# Tuning a minibinder against a SarA/SarZ/Rot-like regulator

The target was a transcriptional regulator SarA/SarZ/Rot-like helix-turn-helix domain-containing protein from Polynucleobacter.

Target sequence: MDKYFRYLAVLDKSNKKFNLSNDERLILDVVATAIHNGKVIYVKDIIKLNHIASQATLHKALSNLIDKNLLAYKADKADGRLKEVHLTKLAEKRYEELSEAIENAVKK

Starting minibinder sequence: SKSLKEIIEEGMRDLADIQSKARSGELSPEETLERAAAVLRRAPKSKTLKFFAAVLMSEVLSSQ

The two are predicted to dock like this:
């Protein structure tokens, strides 16, 4: 119980710090998973996540994450319509903090 | 002894299994946290495993 509460507090603090909506958090997590699995993820891949939300909602959430400096675009030089989505240093720090909290929560 | 690639692959498989059981309700959030932490303790300091574990816990806690 104390271990779970400690992790919950870290997660809650992180989500409040960036005022993350549920849709924004889900998209951020999808991108983080893809990047650390060695995959390139594009805007078109994100707006197809129909089980999360409508395409309009997904576009808005992605735009908000860019504005919050948690995601960044990298345009394909050959085709400017192909936009890679990348984690910023700020987002990487968030996930590093969360992973440390997992390890620390059950530390002996 | 296992290679780094094998250790990471085994850890990824274990986290995917934990995620599946958490999604089905077989594991409570506390049980999920304990199992995810155990995977991270066994692995070298893999960012891949760390990030997957963080995503997994975020999912479990936001499932309402």
């Amino acid at each position: 119980m104390d271990k779970y509460f400690r992790y919950l507090a870290v997660l809650d603090k992180s989500n409040k710090k960036f005022n993350l909506s549920n849709d924004e958090r889900l998209i951020l997590d999808v991108v983080a998973t893809a990047i650390h699995n060695g995959k390139v993820i594009y805007v078109k891949d994100i707006i197809k996540l129909n089980h999360i939300a409508s395409q309009a909602t997904l576009h808005k959430a992605l735009s908000n994450l860019i504005d919050k400096n948690l995601l960044a675009y990298k345009a394909d030089k050959a085709d400017g319509r192909l936009k890679e989505v990348h984690l910023t240093k700020l987002a990487e720090k968030r996930y590093e903090e969360l992973s440390e909290a997992i390890e620390n929560a059950v530390k002996k | 002894s296992k290679s780094l690639k094998e250790i990471i692959e085994e850890g990824m498989r274990d986290l995917a299994d934990i995620q599946s059981k958490a999604r089905s309700g077989e594991l409570s959030p506390e049980e999920t946290l304990e199992r995810a932490a155990a995977v991270l303790r066994r692995a070298p300091k893999s960012k891949t495993l760390k990030f997957f574990a963080a995503v997994l816990m975020s999912e479990v806690l936001s499932s309402q």

Every complex described here was modelled by computer, and every outcome was predicted from those models rather than measured.

## 1. Val55 to His

Mutating Val55 to His, in the binder's third helix, was predicted to destabilize the complex. Valine had rested against target Asp29, and histidine did the same. New contacts appeared with target Lys3 and Tyr95, but binder Ser58 lost its hydrogen bond to target Arg25. A polar ring may have suited this site less well than a branched hydrocarbon. The starting sequence remained the template, the best design so far and the base for the next mutation.

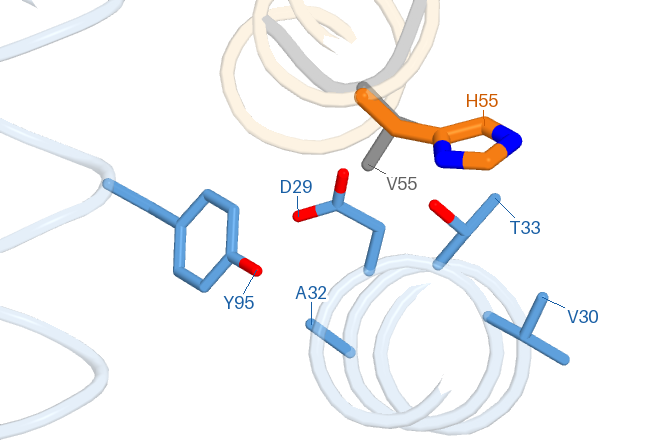
Val55 to His, with the old side chain in gray, the new one in orange, and target residues including Asp29, Thr33 and Tyr95 in blue. In every panel, a dashed line is a polar contact in that particular model; the text counts only contacts that most of the models share.

## 2. Val55 to Asn

With Val55 to Asn, predicted affinity fell sharply. Asparagine added hydrogen bonds to target Thr33 and the backbone of target Asp29, while binder Leu33, Glu34 and Lys47 lost contact with target Ala105, Val106 and His36, respectively. An amide must shed water to enter an interface, and the new bonds may not have repaid that cost. Valine stayed.

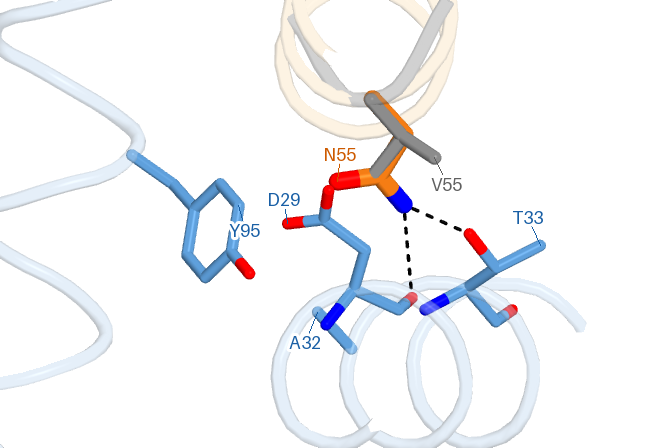
Val55 to Asn beside target Asp29, Ala32, Thr33 and Tyr95.

## 3. Glu34 to Ala

Glu34 to Ala, in the binder's second helix, left predicted affinity about the same. Glutamate had leaned on target Val106, which alanine scarcely reached, and binder Leu33 picked up a contact with target Tyr4. The long acidic side chain apparently contributed little in this setting. The template was unchanged.

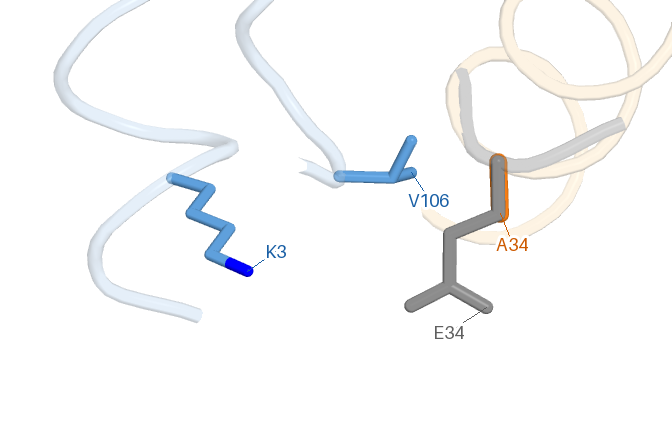
Glu34 to Ala with target Lys3 and Val106.

## 4. Ala36 to Asp

The design carrying Ala36 to Asp underperformed badly in silico and was dropped. This second-helix alanine had only grazed target Ile102, and with aspartate the binder could not be placed reliably. A charge beside a hydrophobic side chain was a plausible cause, though there were no dependable new contacts to confirm it.

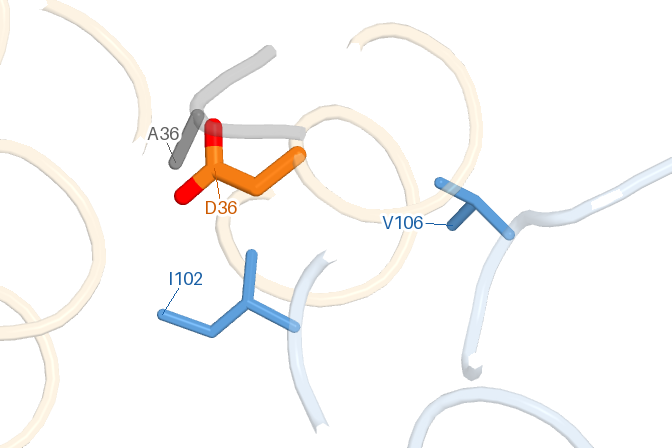
Ala36 to Asp, laid onto the template's pose, near target Ile102 and Val106.

## 5. Phe51 to Thr

Phe51 to Thr, in the third helix, made the modelled interaction much stronger. The phenyl ring had lain against target His36, Glu92 and Tyr95, whereas threonine sat against target Ala32 and His36. The second helix adjusted too: binder Leu33 exchanged target Ala105 for Lys3 and Val106, and binder Glu34 left target Val106 for a salt bridge with Lys3. Removing a bulky ring may have let both helices settle more comfortably. This design became the template.

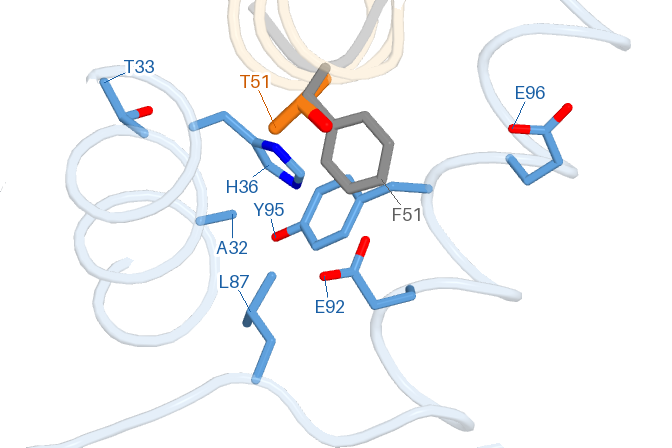
Phe51 to Thr among target residues including Ala32, His36, Glu92 and Tyr95.

## 6. Lys47 to Gln

Lys47 to Gln was predicted to destabilize the complex severely. The lysine, early in the third helix, had touched target His36, and the glutamine variant yielded no trustworthy arrangement of the two chains. Lysine's positive charge may have mattered near acidic target Glu92 and Glu96, but its histidine contact alone did not explain so large an effect. Lysine was retained.

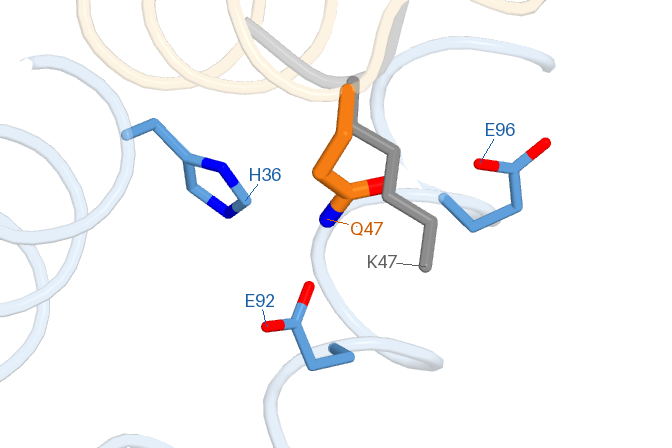
Lys47 to Gln, superimposed on the template's pose, with target His36, Glu92 and Glu96.

## 7. Val55 to Asn alongside Thr51

On the template containing Thr51, Val55 to Asn made the modelled interaction far weaker. Asparagine kept valine's contact with target Asp29 and again hydrogen-bonded to that residue's backbone and to target Thr33. Binder Glu30 stopped packing against target Met1, and binder Leu33 lost target Val106. The same outcome in two backgrounds suggested that nonpolar packing was worth more here than extra hydrogen bonds, and the mutation was discarded.

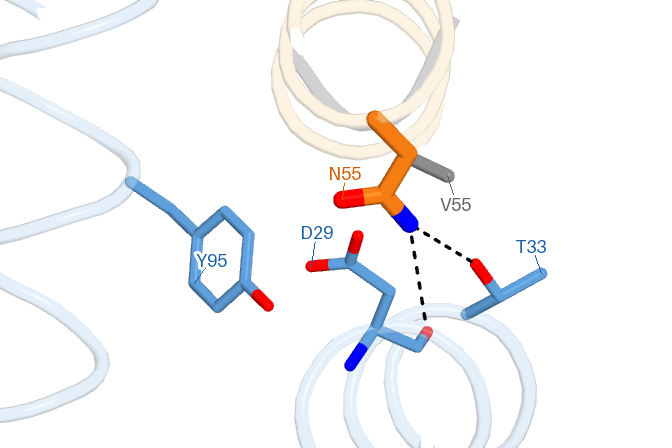
Val55 to Asn next to target Asp29, Thr33 and Tyr95.

## 8. Lys50 to Tyr

Predicted affinity fell steeply with Lys50 to Tyr. From the third helix, lysine had lain along target Glu96 and Ser99, forming a salt bridge with the glutamate. Tyrosine instead met target Asn22 and Leu26, and binder Ser62 lost its hydrogen bond to target Arg25. Such different partners implied that the binder had shifted, perhaps because the rigid ring did not fit where the flexible lysine had. The template stood.

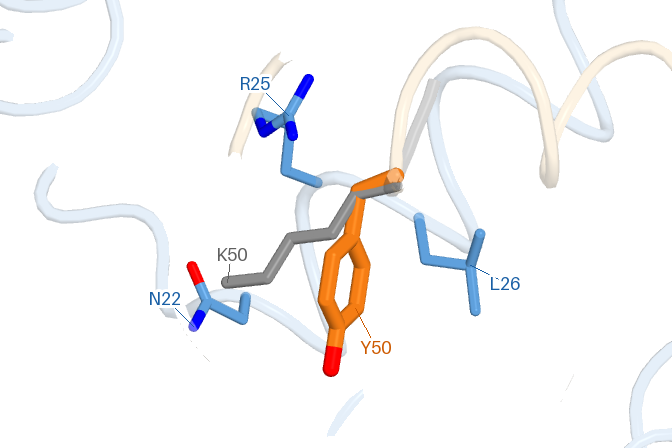
Lys50 to Tyr, with the old binder laid onto the new pose, near target Asn22, Arg25 and Leu26.

## 9. Ala53 to Trp

Ala53 to Trp underperformed the template by a wide margin in silico. Alanine had made only glancing contact with target Ile102, and the tryptophan design had no well-defined binding position. A light contact does not guarantee spare room, and the large indole probably crowded this part of the third helix. Alanine was kept.

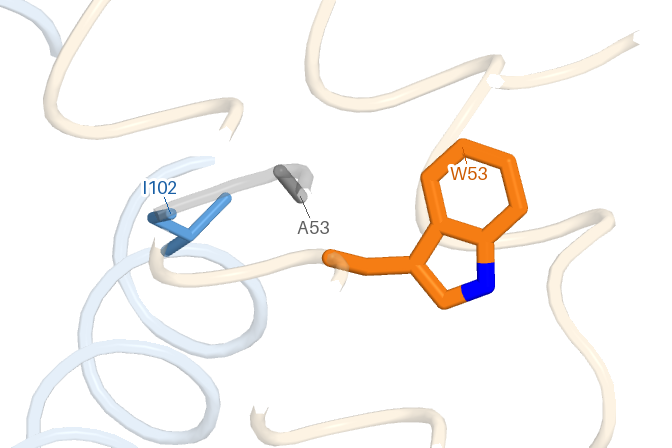
Ala53 to Trp beside target Ile102.

## 10. Ala54 to Phe

One position along, Ala54 to Phe greatly weakened the modelled interaction. Alanine's methyl group had nestled against target Leu98, while phenylalanine left the binder's placement uncertain. Small residues let helices approach each other closely, so the ring may have wedged binder and target apart. The mutation was not carried forward.

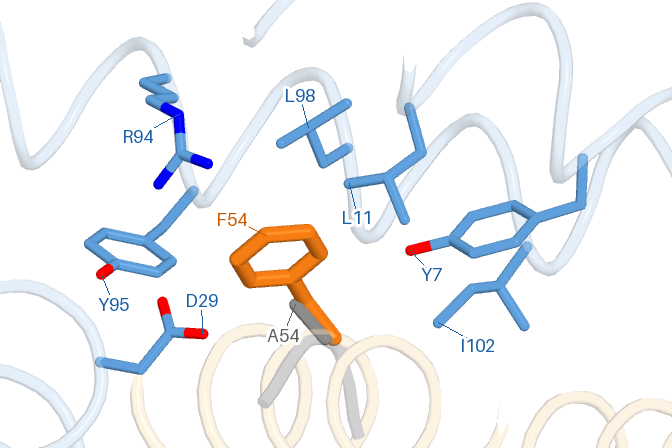
Ala54 to Phe among target residues including Tyr7, Tyr95, Leu98 and Ile102.

## 11. Val55 to Ile

Val55 to Ile performed about as well as the template in silico. Isoleucine rested on target Asp29 just as valine had. Both are branched and nonpolar, so this result, set beside those for histidine and asparagine, pointed to a preference for an aliphatic side chain. The extra carbon brought no evident benefit, and valine stayed.

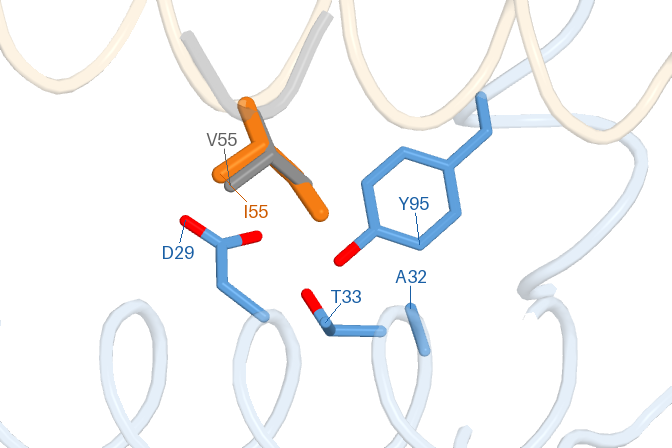
Val55 to Ile with target Asp29, Ala32, Thr33 and Tyr95.

## 12. Phe52 to Leu

Predicted affinity rose with Phe52 to Leu, also in the third helix. Phenylalanine had made no consistent contact with the target, but leucine reached its Thr33 and His36. Binder Thr48 moved its hydrogen bond from the backbone of that histidine to the side chain, and packed against it as well. Binder Val55 gained target Tyr95, while binder Ala37 lost target Ile102. The smaller, nonaromatic side chain seemed to improve the local fit, and this design became the template.

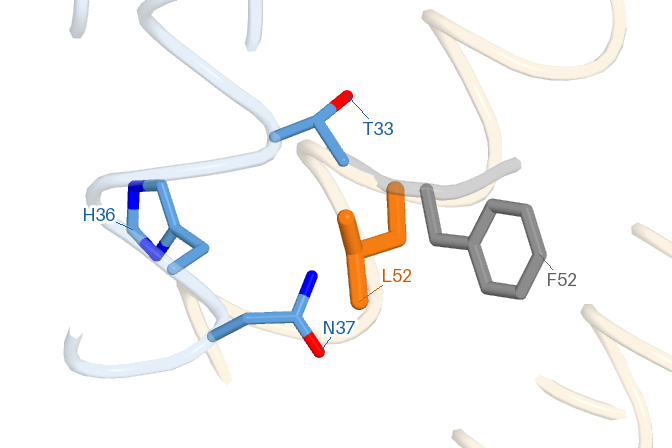
Phe52 to Leu near target Thr33, His36 and Asn37.

## 13. Leu33 to Ala

Leu33 to Ala was predicted to destabilize the complex. From the second helix, leucine had spanned target Lys3, Tyr7, Ile102 and Val106. Alanine merely brushed Ile102 and Val106, and binder Leu40 lost its contacts with target Ser99 and Ile102. The shorter side chain likely left a hydrophobic patch underfilled and loosened the packing farther along the helix. Leucine was retained.

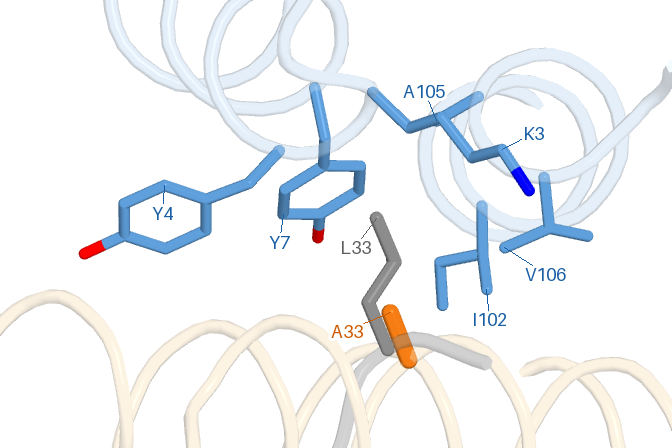
Leu33 to Ala among target residues including Lys3, Tyr7, Ile102 and Val106.

## 14. Leu33 to Asp

With Leu33 to Asp, the modelled interaction became far weaker. Leucine's packing against target Lys3, Tyr7, Ile102 and Val106 gave way to a complex too uncertain to interpret. Aspartate presumably combined the loss of hydrophobic surface with the cost of burying a charge, which would explain why it fared worse than alanine. The template did not change.

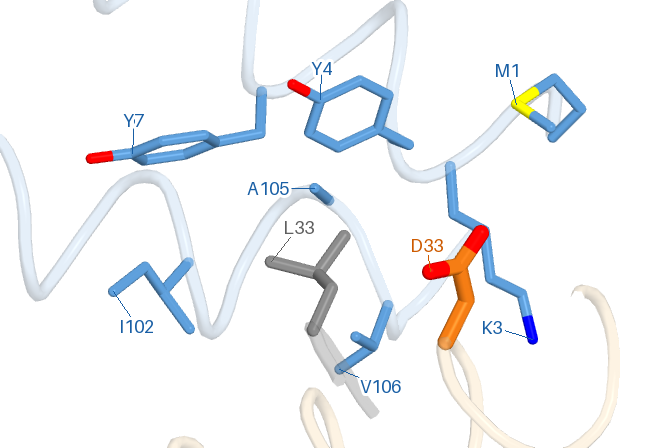
Leu33 to Asp, overlaid on the template's pose, with target residues including Lys3, Tyr7, Ile102 and Val106.

## 15. Arg41 to Tyr

Arg41 to Tyr, late in the second helix, underperformed heavily in silico and was set aside. Arginine had only skimmed target Glu103 and Val106, and the tyrosine design found no dependable position on the target. Those faint contacts did not account for the result, although losing a positive charge near an acidic surface may have contributed.

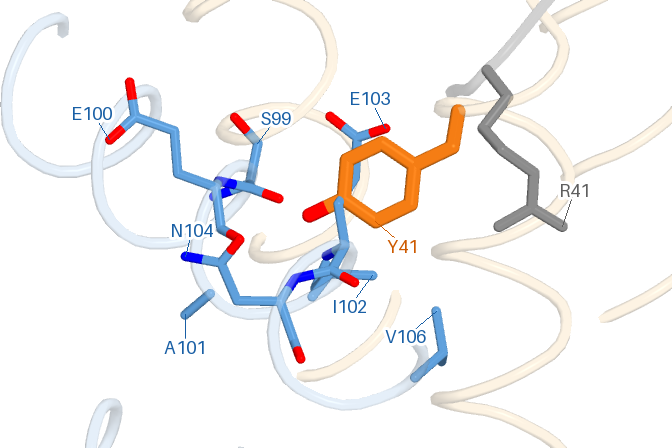
Arg41 to Tyr, laid onto the template's pose, near target residues including Glu100, Glu103 and Val106.

## 16. Leu61 to Ala

Leu61 to Ala, near the end of the third helix, was predicted to stabilize the complex. Leucine had pressed against target Leu8 and Leu11, whereas alanine only lightly touched these residues and target Tyr4. The contacts alone did not explain why less packing helped. Possibly the larger side chain had kept the rest of the helix from seating well. This design became the template.

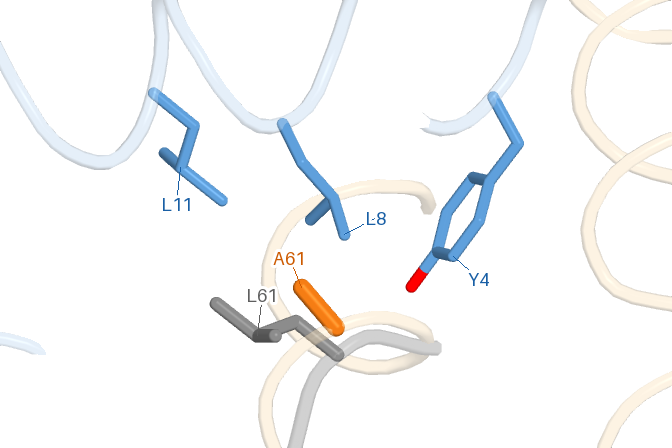
Leu61 to Ala beside target Tyr4, Leu8 and Leu11.

## 17. Lys50 to Gln

Predicted affinity held steady with Lys50 to Gln. Glutamine preserved lysine's packing against target Glu96 and Ser99 but lacked the salt bridge to Glu96. The charge therefore looked dispensable, and tyrosine's earlier penalty more likely reflected its shape than the missing ion pair. With no gain from the mutation, lysine stayed.

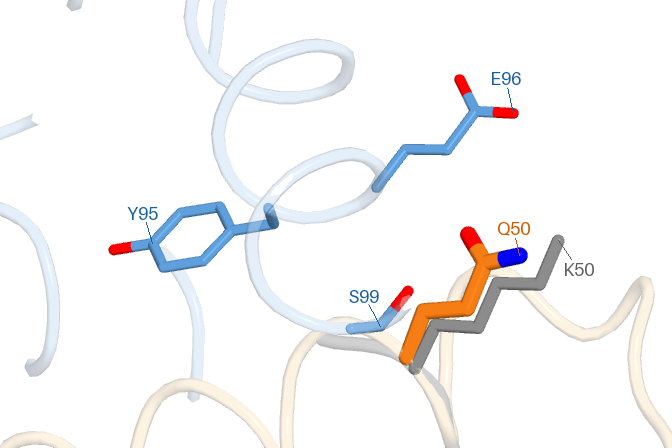
Lys50 to Gln with target Tyr95, Glu96 and Ser99.

## 18. Glu30 to Asp

Glu30 to Asp, early in the second helix, left the modelled interaction essentially unchanged. Glutamate had hydrogen-bonded to the backbone of target Met1, Asp2 and Lys3. Aspartate bonded to the backbone of target Met1 and Tyr4, and binder Glu34 took over the packing against target Lys3. Either acid seemed able to cap the start of the target's first helix, where backbone amides lack partners. The template kept glutamate.

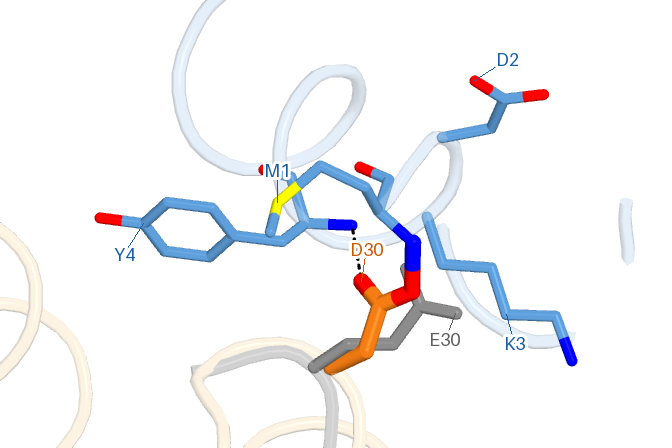
Glu30 to Asp next to target Met1, Asp2, Lys3 and Tyr4.

## 19. Leu52 to Met

The Leu52 to Met design roughly matched the template in silico. Methionine lay against target Thr33, as leucine did in the template. The site appeared to accept either medium-sized, nonaromatic hydrophobic side chain, and leucine was kept.

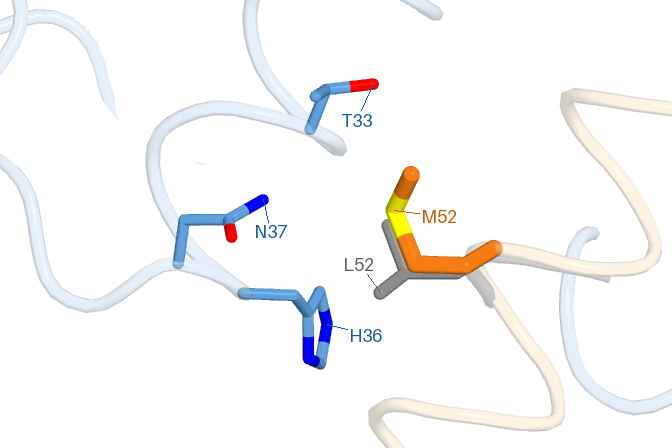
Leu52 to Met near target Thr33, His36 and Asn37.

## The best design

Design 16 was the best overall. It combined Phe51 to Thr, Phe52 to Leu and Leu61 to Ala, each of which made a third-helix side chain smaller. It far outperformed the starting sequence in silico, and its interface was modelled with confidence.

Final sequence: SKSLKEIIEEGMRDLADIQSKARSGELSPEETLERAAAVLRRAPKSKTLKTLAAVLMSEVASSQ

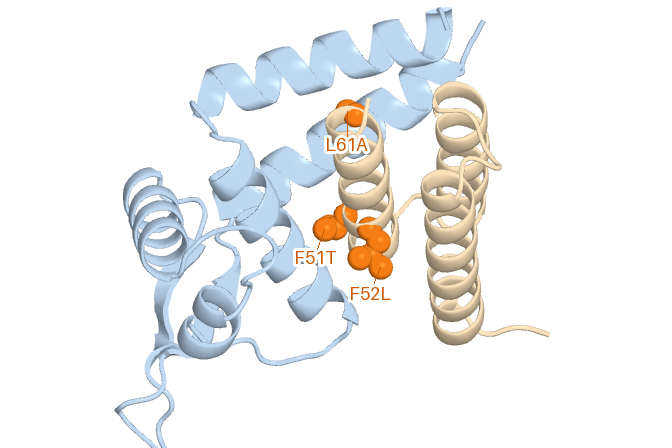
The whole final complex, with the target in pale blue, the binder in pale orange, and the mutated side chains Thr51, Leu52 and Ala61 as orange spheres.

## What this target wanted from a binder

The binder's second and third helices carried most of the modelled interface. On the second, the predictions favored a substantial hydrophobic side chain at position 33, where leucine reached target Lys3, Tyr7, Ile102 and Val106. Binder Leu40 extended that packing, and either acidic residue at position 30 engaged the target's N-terminal backbone.

On the third helix, the predictions favored modest size: threonine at 51 against target Ala32, His36 and Tyr95, leucine or methionine at 52 against target Thr33, valine or isoleucine at 55 against target Asp29, and alanine at 53, 54 and 61. Position 50 suited a flexible polar residue, lysine or glutamine, along target Glu96 and Ser99. Binder Thr48 and Ser62 hydrogen-bonded to target His36 and Arg25, respectively, though neither position was varied.

The predictions disfavored aspartate at binder positions 33 and 36, alanine at 33, aromatic rings at 50 through 54, and histidine or asparagine at 55. They also favored keeping binder Arg41 and Lys47, although each was tested against only one alternative. Overall, they rewarded side chains that fitted the available space over those that simply added bulk or hydrogen bonds.